Scientist: The target is a Prolixibacteraceae protein containing a transcription elongation factor GreA/GreB C-terminal domain.

Target sequence: MTSMTQENEIISVLDFERIMRCIVTAEKEYADQIVNLKQLKKRVLAAQKVQVDEIPPDIITMGSVIEIKTDDDNFTFKLELVYPEFENVRENKISVFSNLGSAIFLRKSNDVITYQAWGKEHRIKVLSIHYQPEAVGDFNI

Starting nanobody, numbered sequentially: QLQLVESGGGLVQAGGSMRLSCAASRNIIDYDMGWHRQAPGKQRELVAKITGGETFYADSVKGRFTISRDNTKNTVYLQMNSLKVEDTAVYYCAAEYARIGLMYWGQGTQVTVSS

Structure prediction before any mutation:
Amino acid sequence: MTSMTQENEIISVLDFERIMRCIVTAEKEYADQIVNLKQLKKRVLAAQKVQVDEIPPDIITMGSVIEIKTDDDNFTFKLELVYPEFENVRENKISVFSNLGSAIFLRKSNDVITYQAWGKEHRIKVLSIHYQPEAVGDFNI
Amino acid sequence: QLQLVESGGGLVQAGGSMRLSCAASRNIIDYDMGWHRQAPGKQRELVAKITGGETFYADSVKGRFTISRDNTKNTVYLQMNSLKVEDTAVYYCAAEYARIGLMYWGQGTQVTVSS
């Protein structure tokens, strides 16, 4: 007889409530345009819900500022993970509903992540989390 | 979020021409823009891509299709000439911030070429 520990991704109750509202709206209005929406919804629903002060500091949350490195050309890119209405690539604000944003949401620093663009696989490493709202008590974002 | 809306699709006879348009909700100057298509039972395939002033075309459409962009109108066009029944597909506008592979898709517009 062997007990098994299920390891789940961790999401704050605040992020859960906000992102689920956005997902429901997007399903009604933009379903064909957000290729990763069903997979993102499944991950969010399956995640362990915790209070904002219980989020580990190495988890990529909404409003987190992270640095990533691309595998194929060693390019580094600093981004802020945002809700779709705040997306602005010129300001390095990347939507959680994009292929990149959905792939990094709830992942950890040092993770290696893959996602698709134009039928081609991209591979990145999360180098660091420069800012996580929960770590500094910024719960208003 | 960048939104892309295609228009101009419909029914056309083989040998005919059609022009697709893709209106973007924001400035597209920093994006590679392209058109993909998906025929029934097939995988989505890149048809044409424009990067700055340079263009790429799938072999199946070279010489018949032309992609262009108007950055002042945030619009991308696909001019399709000498259409074949094999060109029947849903055509999707796509935008890519290529350095990091950040992709956005439109809803698609149906193009049907009848013999």

Colleague: Every structure and outcome here reflects a computed view of the interface, not a laboratory measurement.

Scientist: Is the nanobody's E96Y variant predicted to bind more strongly, more weakly, or the same?

Colleague: More strongly, so it becomes the reference. In CDR3, glutamate touches and hydrogen-bonds to target W118. Tyrosine lies against target A117 and W118 and hydrogen-bonds to H122. Its ring probably suits this largely nonpolar patch, though a few contacts elsewhere disappear.

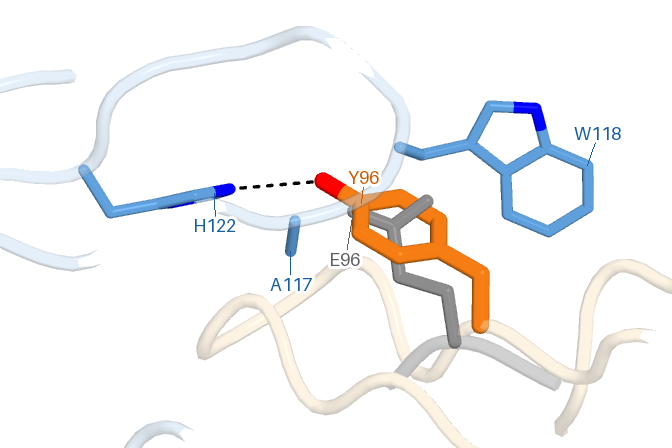
E96Y with target A117, W118 and H122, showing the old side chain in gray, the new in orange and target residues in blue. Dashes in these pictures mark polar contacts in a single prediction; only those that persist from model to model count as bonds in the text.

Scientist: Is predicted binding better after A94R, or not?

Colleague: No, it's worse. Alanine, at the base of CDR3, grazes target W118, while arginine finds no stable partner. A long, charged side chain may be hard to accommodate there.

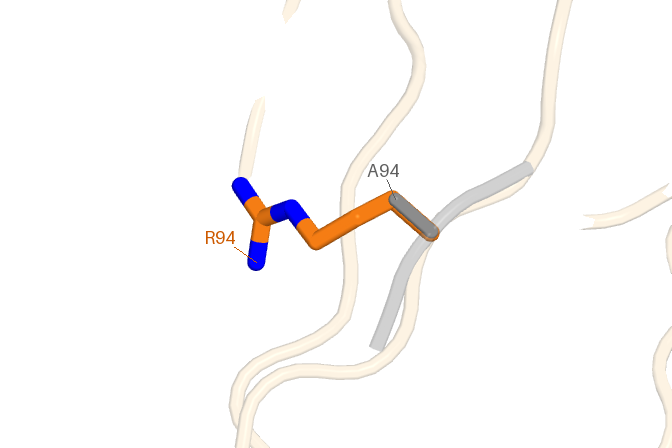
A94R, with no target residue close enough to draw.

Scientist: Would you keep the Y31F variant or drop it?

Colleague: Either way; predicted binding hardly shifts, so the reference stays. This CDR1 ring goes from brushing target V89 to resting against it, and the hydroxyl seems dispensable.

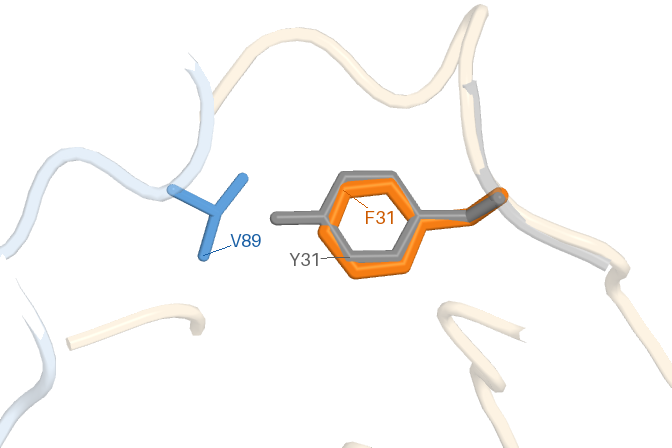
Y31F with target V89.

Scientist: Would replacing the reference with the I29L and Y97L variant improve our hit?

Colleague: No, it's a large predicted setback. CDR1 position 29 loses its faint touch on target R90, and leucine at CDR3 position 97 scarcely reaches target V89, where tyrosine sits snugly. Either swap could be responsible.

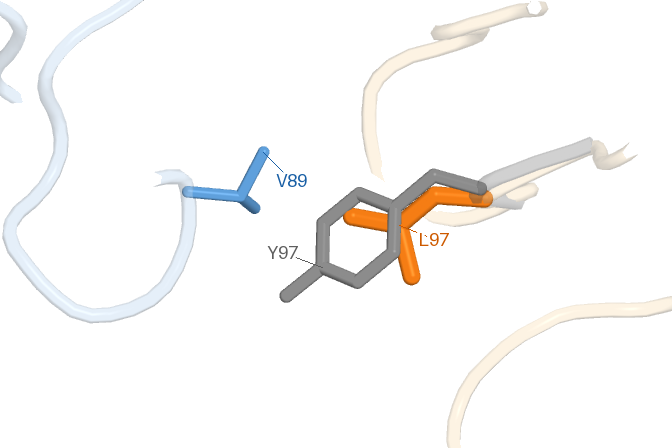
Y97L with target V89.

Scientist: How would you sort Y96S with G101L: stronger, weaker, or no change?

Colleague: No real predicted change. Serine hydrogen-bonds to target W118 but gives up A117 and H122. Leucine at CDR3 position 101 picks up those partners and retains the backbone hydrogen bond to target N99, so the swaps may offset each other. Neither carries forward.

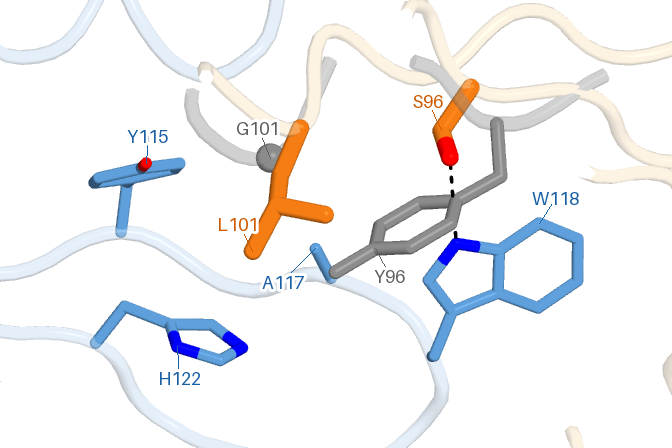
Y96S and G101L with target Y115, A117, W118 and H122.

Scientist: Is binding expected to be better after R99W with L102M?

Colleague: No, far worse. In the reference's CDR3, R99 skims target F77, and L102 nestles among target V89, I94 and L100. The variant cannot be placed reliably, so its contacts offer no explanation.

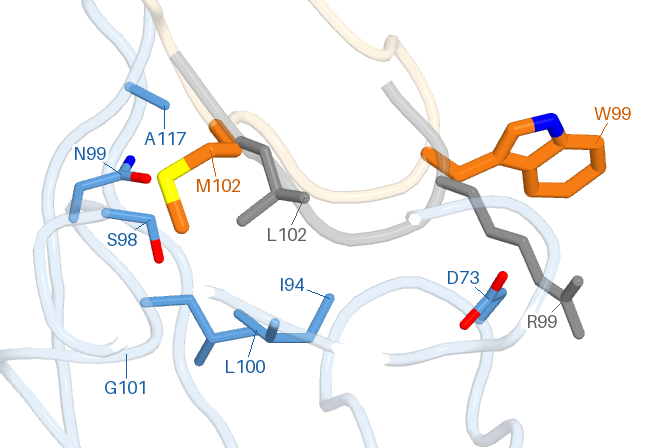
R99W and L102M laid onto the reference's pose, with target residues including D73, I94, N99 and L100.

Scientist: Keep or drop G101Y?

Colleague: Drop it; predicted binding suffers. Tyrosine preserves the backbone bond to target N99 and adds contacts with T70, D72, Y115 and H122, including a hydrogen bond to D72. But binder Y96 loses its bond to target H122, and binder L102 leaves target V89. The big ring may unsettle its neighbours.

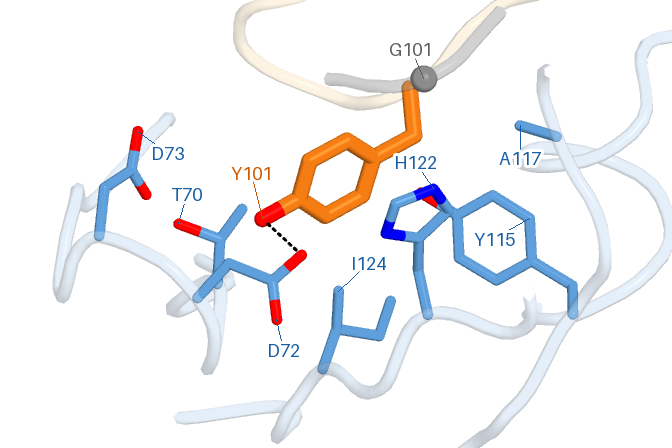
G101Y with target residues including T70, D72, Y115 and H122.

Scientist: Would G101V with L102N improve on the reference?

Colleague: No, it's a major predicted setback, with no trustworthy placement on the target. Putting polar asparagine where leucine meets hydrophobic target V89, I94 and L100 is a plausible cause, but the valine could contribute.

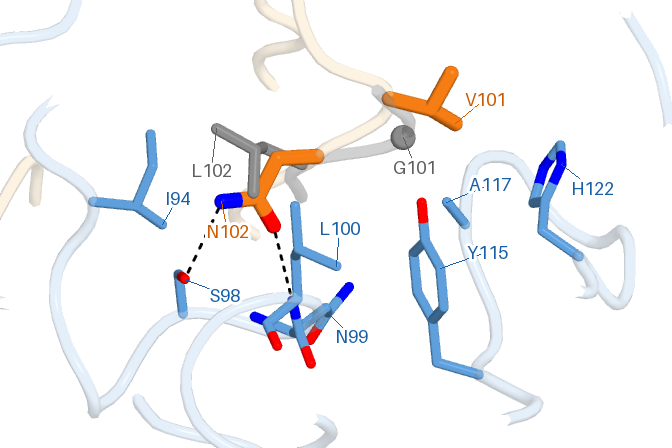
G101V and L102N with target residues including I94, N99, L100 and Y115.

Scientist: Where does Y96F with I100V fall: stronger, weaker, or unchanged?

Colleague: Much weaker, as modelled. Phenylalanine still meets target A117 and W118 but lacks the hydroxyl that bonds to H122. The shorter valine in CDR3 keeps target F77 and L100 but no longer reaches I94. The two losses can't be weighed separately.

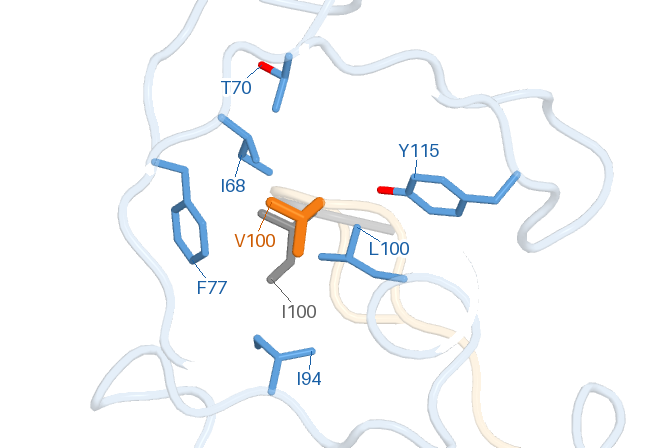
I100V with target residues including F77, I94, L100 and Y115.

Scientist: Is predicted binding better after A98S?

Colleague: Not better; essentially unchanged, so alanine stays. Neither side chain at this CDR3 position engages the target steadily, which probably explains the tolerance.

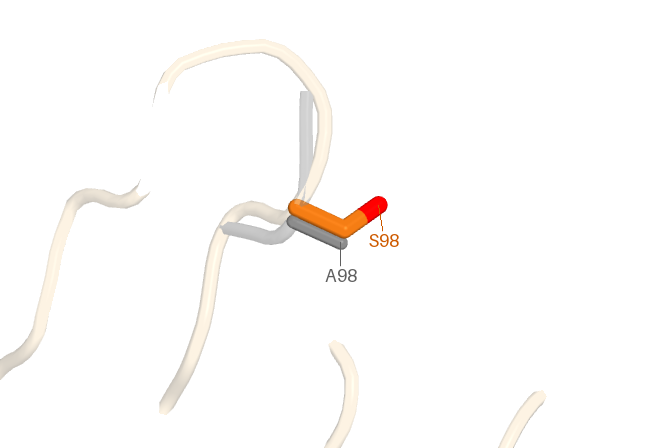
A98S, with no target residue near enough to show.

Scientist: Would you keep I100L with G101H?

Colleague: Keep it; predicted binding improves, and this becomes the reference. Leucine retains isoleucine's hydrophobic partners and adds target L79. Histidine keeps the backbone bond to target N99 and leans against Y115 and H122. Binder R26 also gains a salt bridge to target E87, although binder Y96 loses its bond to H122. Fuller packing may be the benefit, but neither swap earns the credit alone.

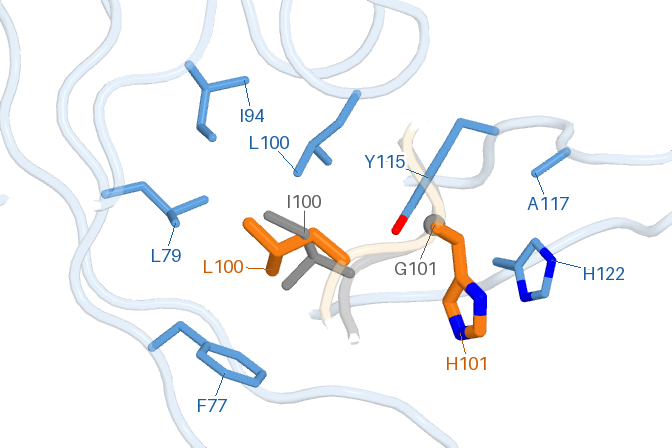
I100L and G101H with target residues including F77, L79, I94, Y115 and H122.

Scientist: Would moving to I29D with Y97I improve our hit?

Colleague: No, it's a large step back in the prediction. Aspartate loses the light touch on target R90, while isoleucine still meets target V89. Elsewhere, contacts shift, with binder R99 leaving target F77 and binder L100 leaving target L79. Both variants changing positions 29 and 97 fare badly, without revealing which position matters.

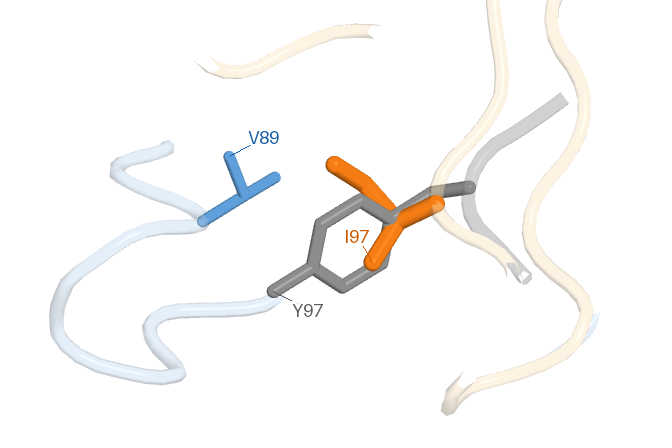
Y97I with target V89.

Scientist: Sort L102V for me: stronger, weaker, or the same?

Colleague: Predicted weaker. Leucine spans target I94 and L100, whereas valine holds only the latter, and binder L100 loses target L79. Valine seems too short for this hydrophobic patch.

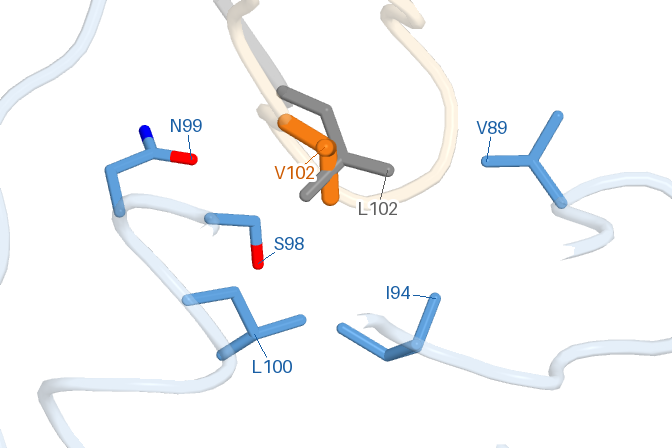
L102V with target V89, I94, S98, N99 and L100.

Scientist: Does H101L give better predicted binding, or not?

Colleague: No, worse. Leucine keeps histidine's target partners, N99, Y115 and H122, so local contacts don't explain it. The cost may lie elsewhere: binder R26 loses its salt bridge to target E87, and binder L100 again leaves target L79.

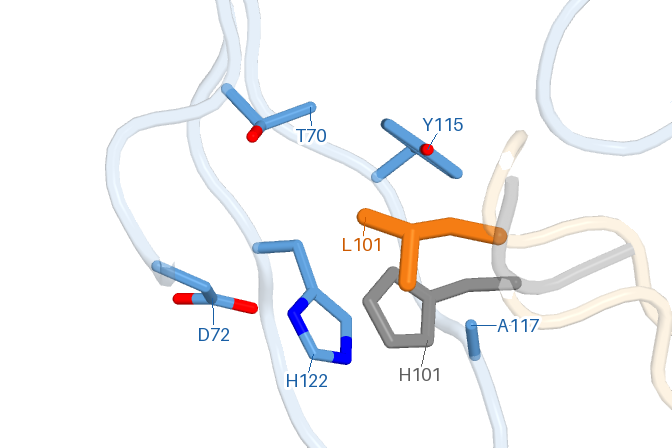
H101L with target T70, D72, Y115, A117 and H122.

Scientist: Keep or drop R26N with H101V?

Colleague: Drop it; computed binding weakens. Valine retains histidine's partners, but neutral, shorter asparagine in CDR1 loses arginine's salt bridge and hydrogen bond to target E87. Binder L100 also parts from target L79 and L100. Both swaps may contribute.

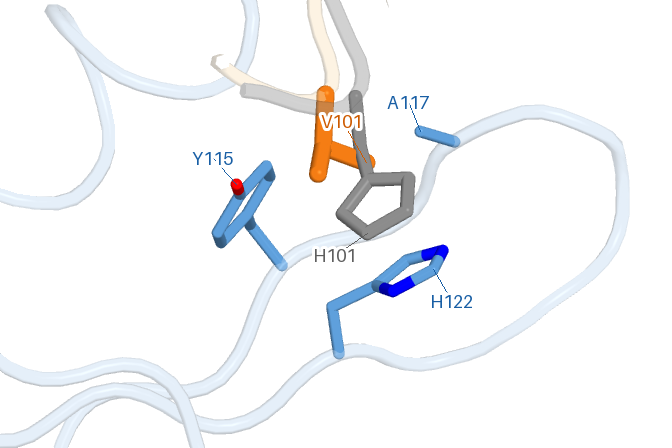
H101V with target Y115, A117 and H122.

Scientist: Would the L102I variant improve on the reference?

Colleague: No, it's predicted to be a lateral move, so leucine stays. Isoleucine also reaches target I94 and L100. Since valine falls short, size appears to matter more here than branching.

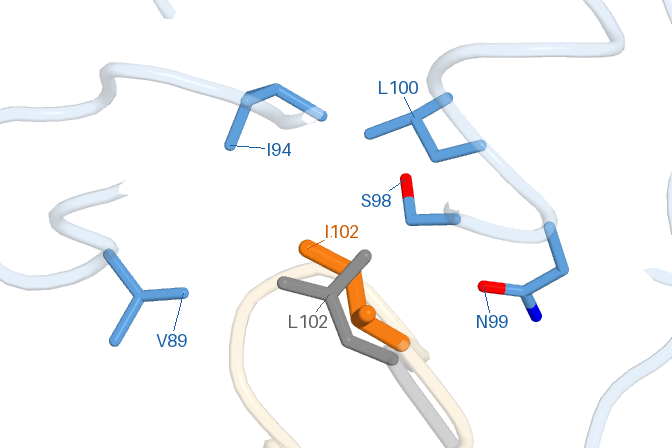
L102I with target V89, I94, S98, N99 and L100.

Scientist: And M103F: stronger, weaker, or no change?

Colleague: Stronger in the prediction, making it the reference. Like methionine, this CDR3 phenylalanine rests on target A117 and W118, and its backbone now hydrogen-bonds to target N99. Binder D32 gains contact with W118, binder H36 hydrogen-bonds to it, and binder L102 regains target V89. The rigid ring may help seat the loop.

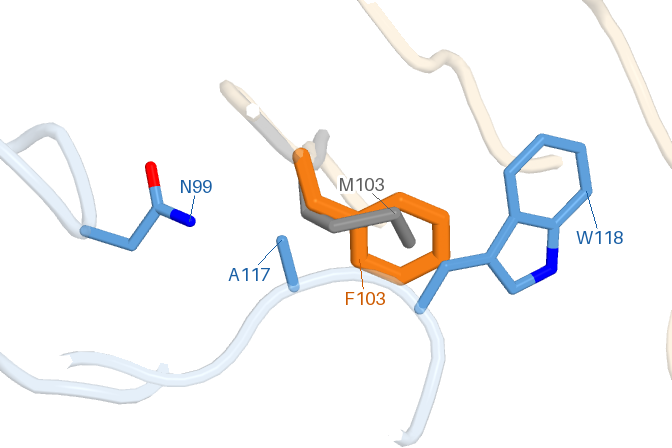
M103F with target N99, A117 and W118.

Scientist: Which design is best overall?

Colleague: The one carrying E96Y, I100L, G101H and M103F. It is predicted to bind far better than the start, with a confidently modelled interface.

Final sequence: QLQLVESGGGLVQAGGSMRLSCAASRNIIDYDMGWHRQAPGKQRELVAKITGGETFYADSVKGRFTISRDNTKNTVYLQMNSLKVEDTAVYYCAAYYARLHLFYWGQGTQVTVSS

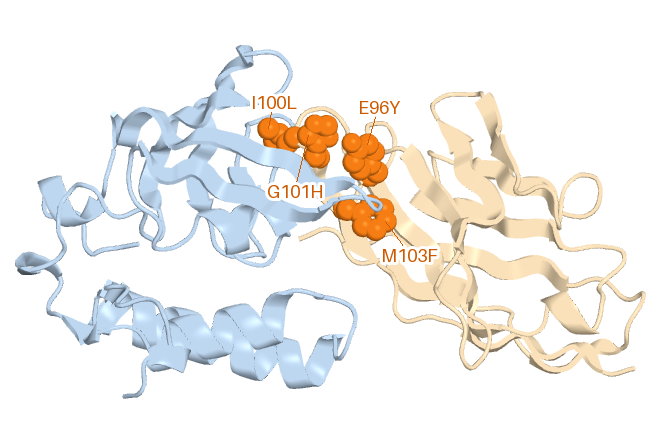
The whole final complex, with the target pale blue, the binder pale orange and side chains that differ from the start as orange spheres.

Scientist: So what does this target want from a binder?

Colleague: The predictions favor a largely hydrophobic CDR3. Leucine at binder position 100 meets target F77, L79 and I94, and leucine or isoleucine at 102 covers target I94 and L100. Rings at binder Y96, H101 and F103 suit the target patch formed by Y115, A117, W118 and H122, while the loop's backbone bonds to target N99 and Y115. Around that core, binder R26 and Y104 engage target E87, binder D30 pairs with target R90, and framework residues help surround target W118.

The predictions tolerate conservative swaps at binder positions 31 and 98. They disfavor arginine at 94, valine at 102, tyrosine at 101 or leucine in place of its histidine, and replacing I29 and Y97 together. Tryptophan at 99, valine at 100, asparagine at 102 and losing R26 also look risky, though each appears only alongside another swap.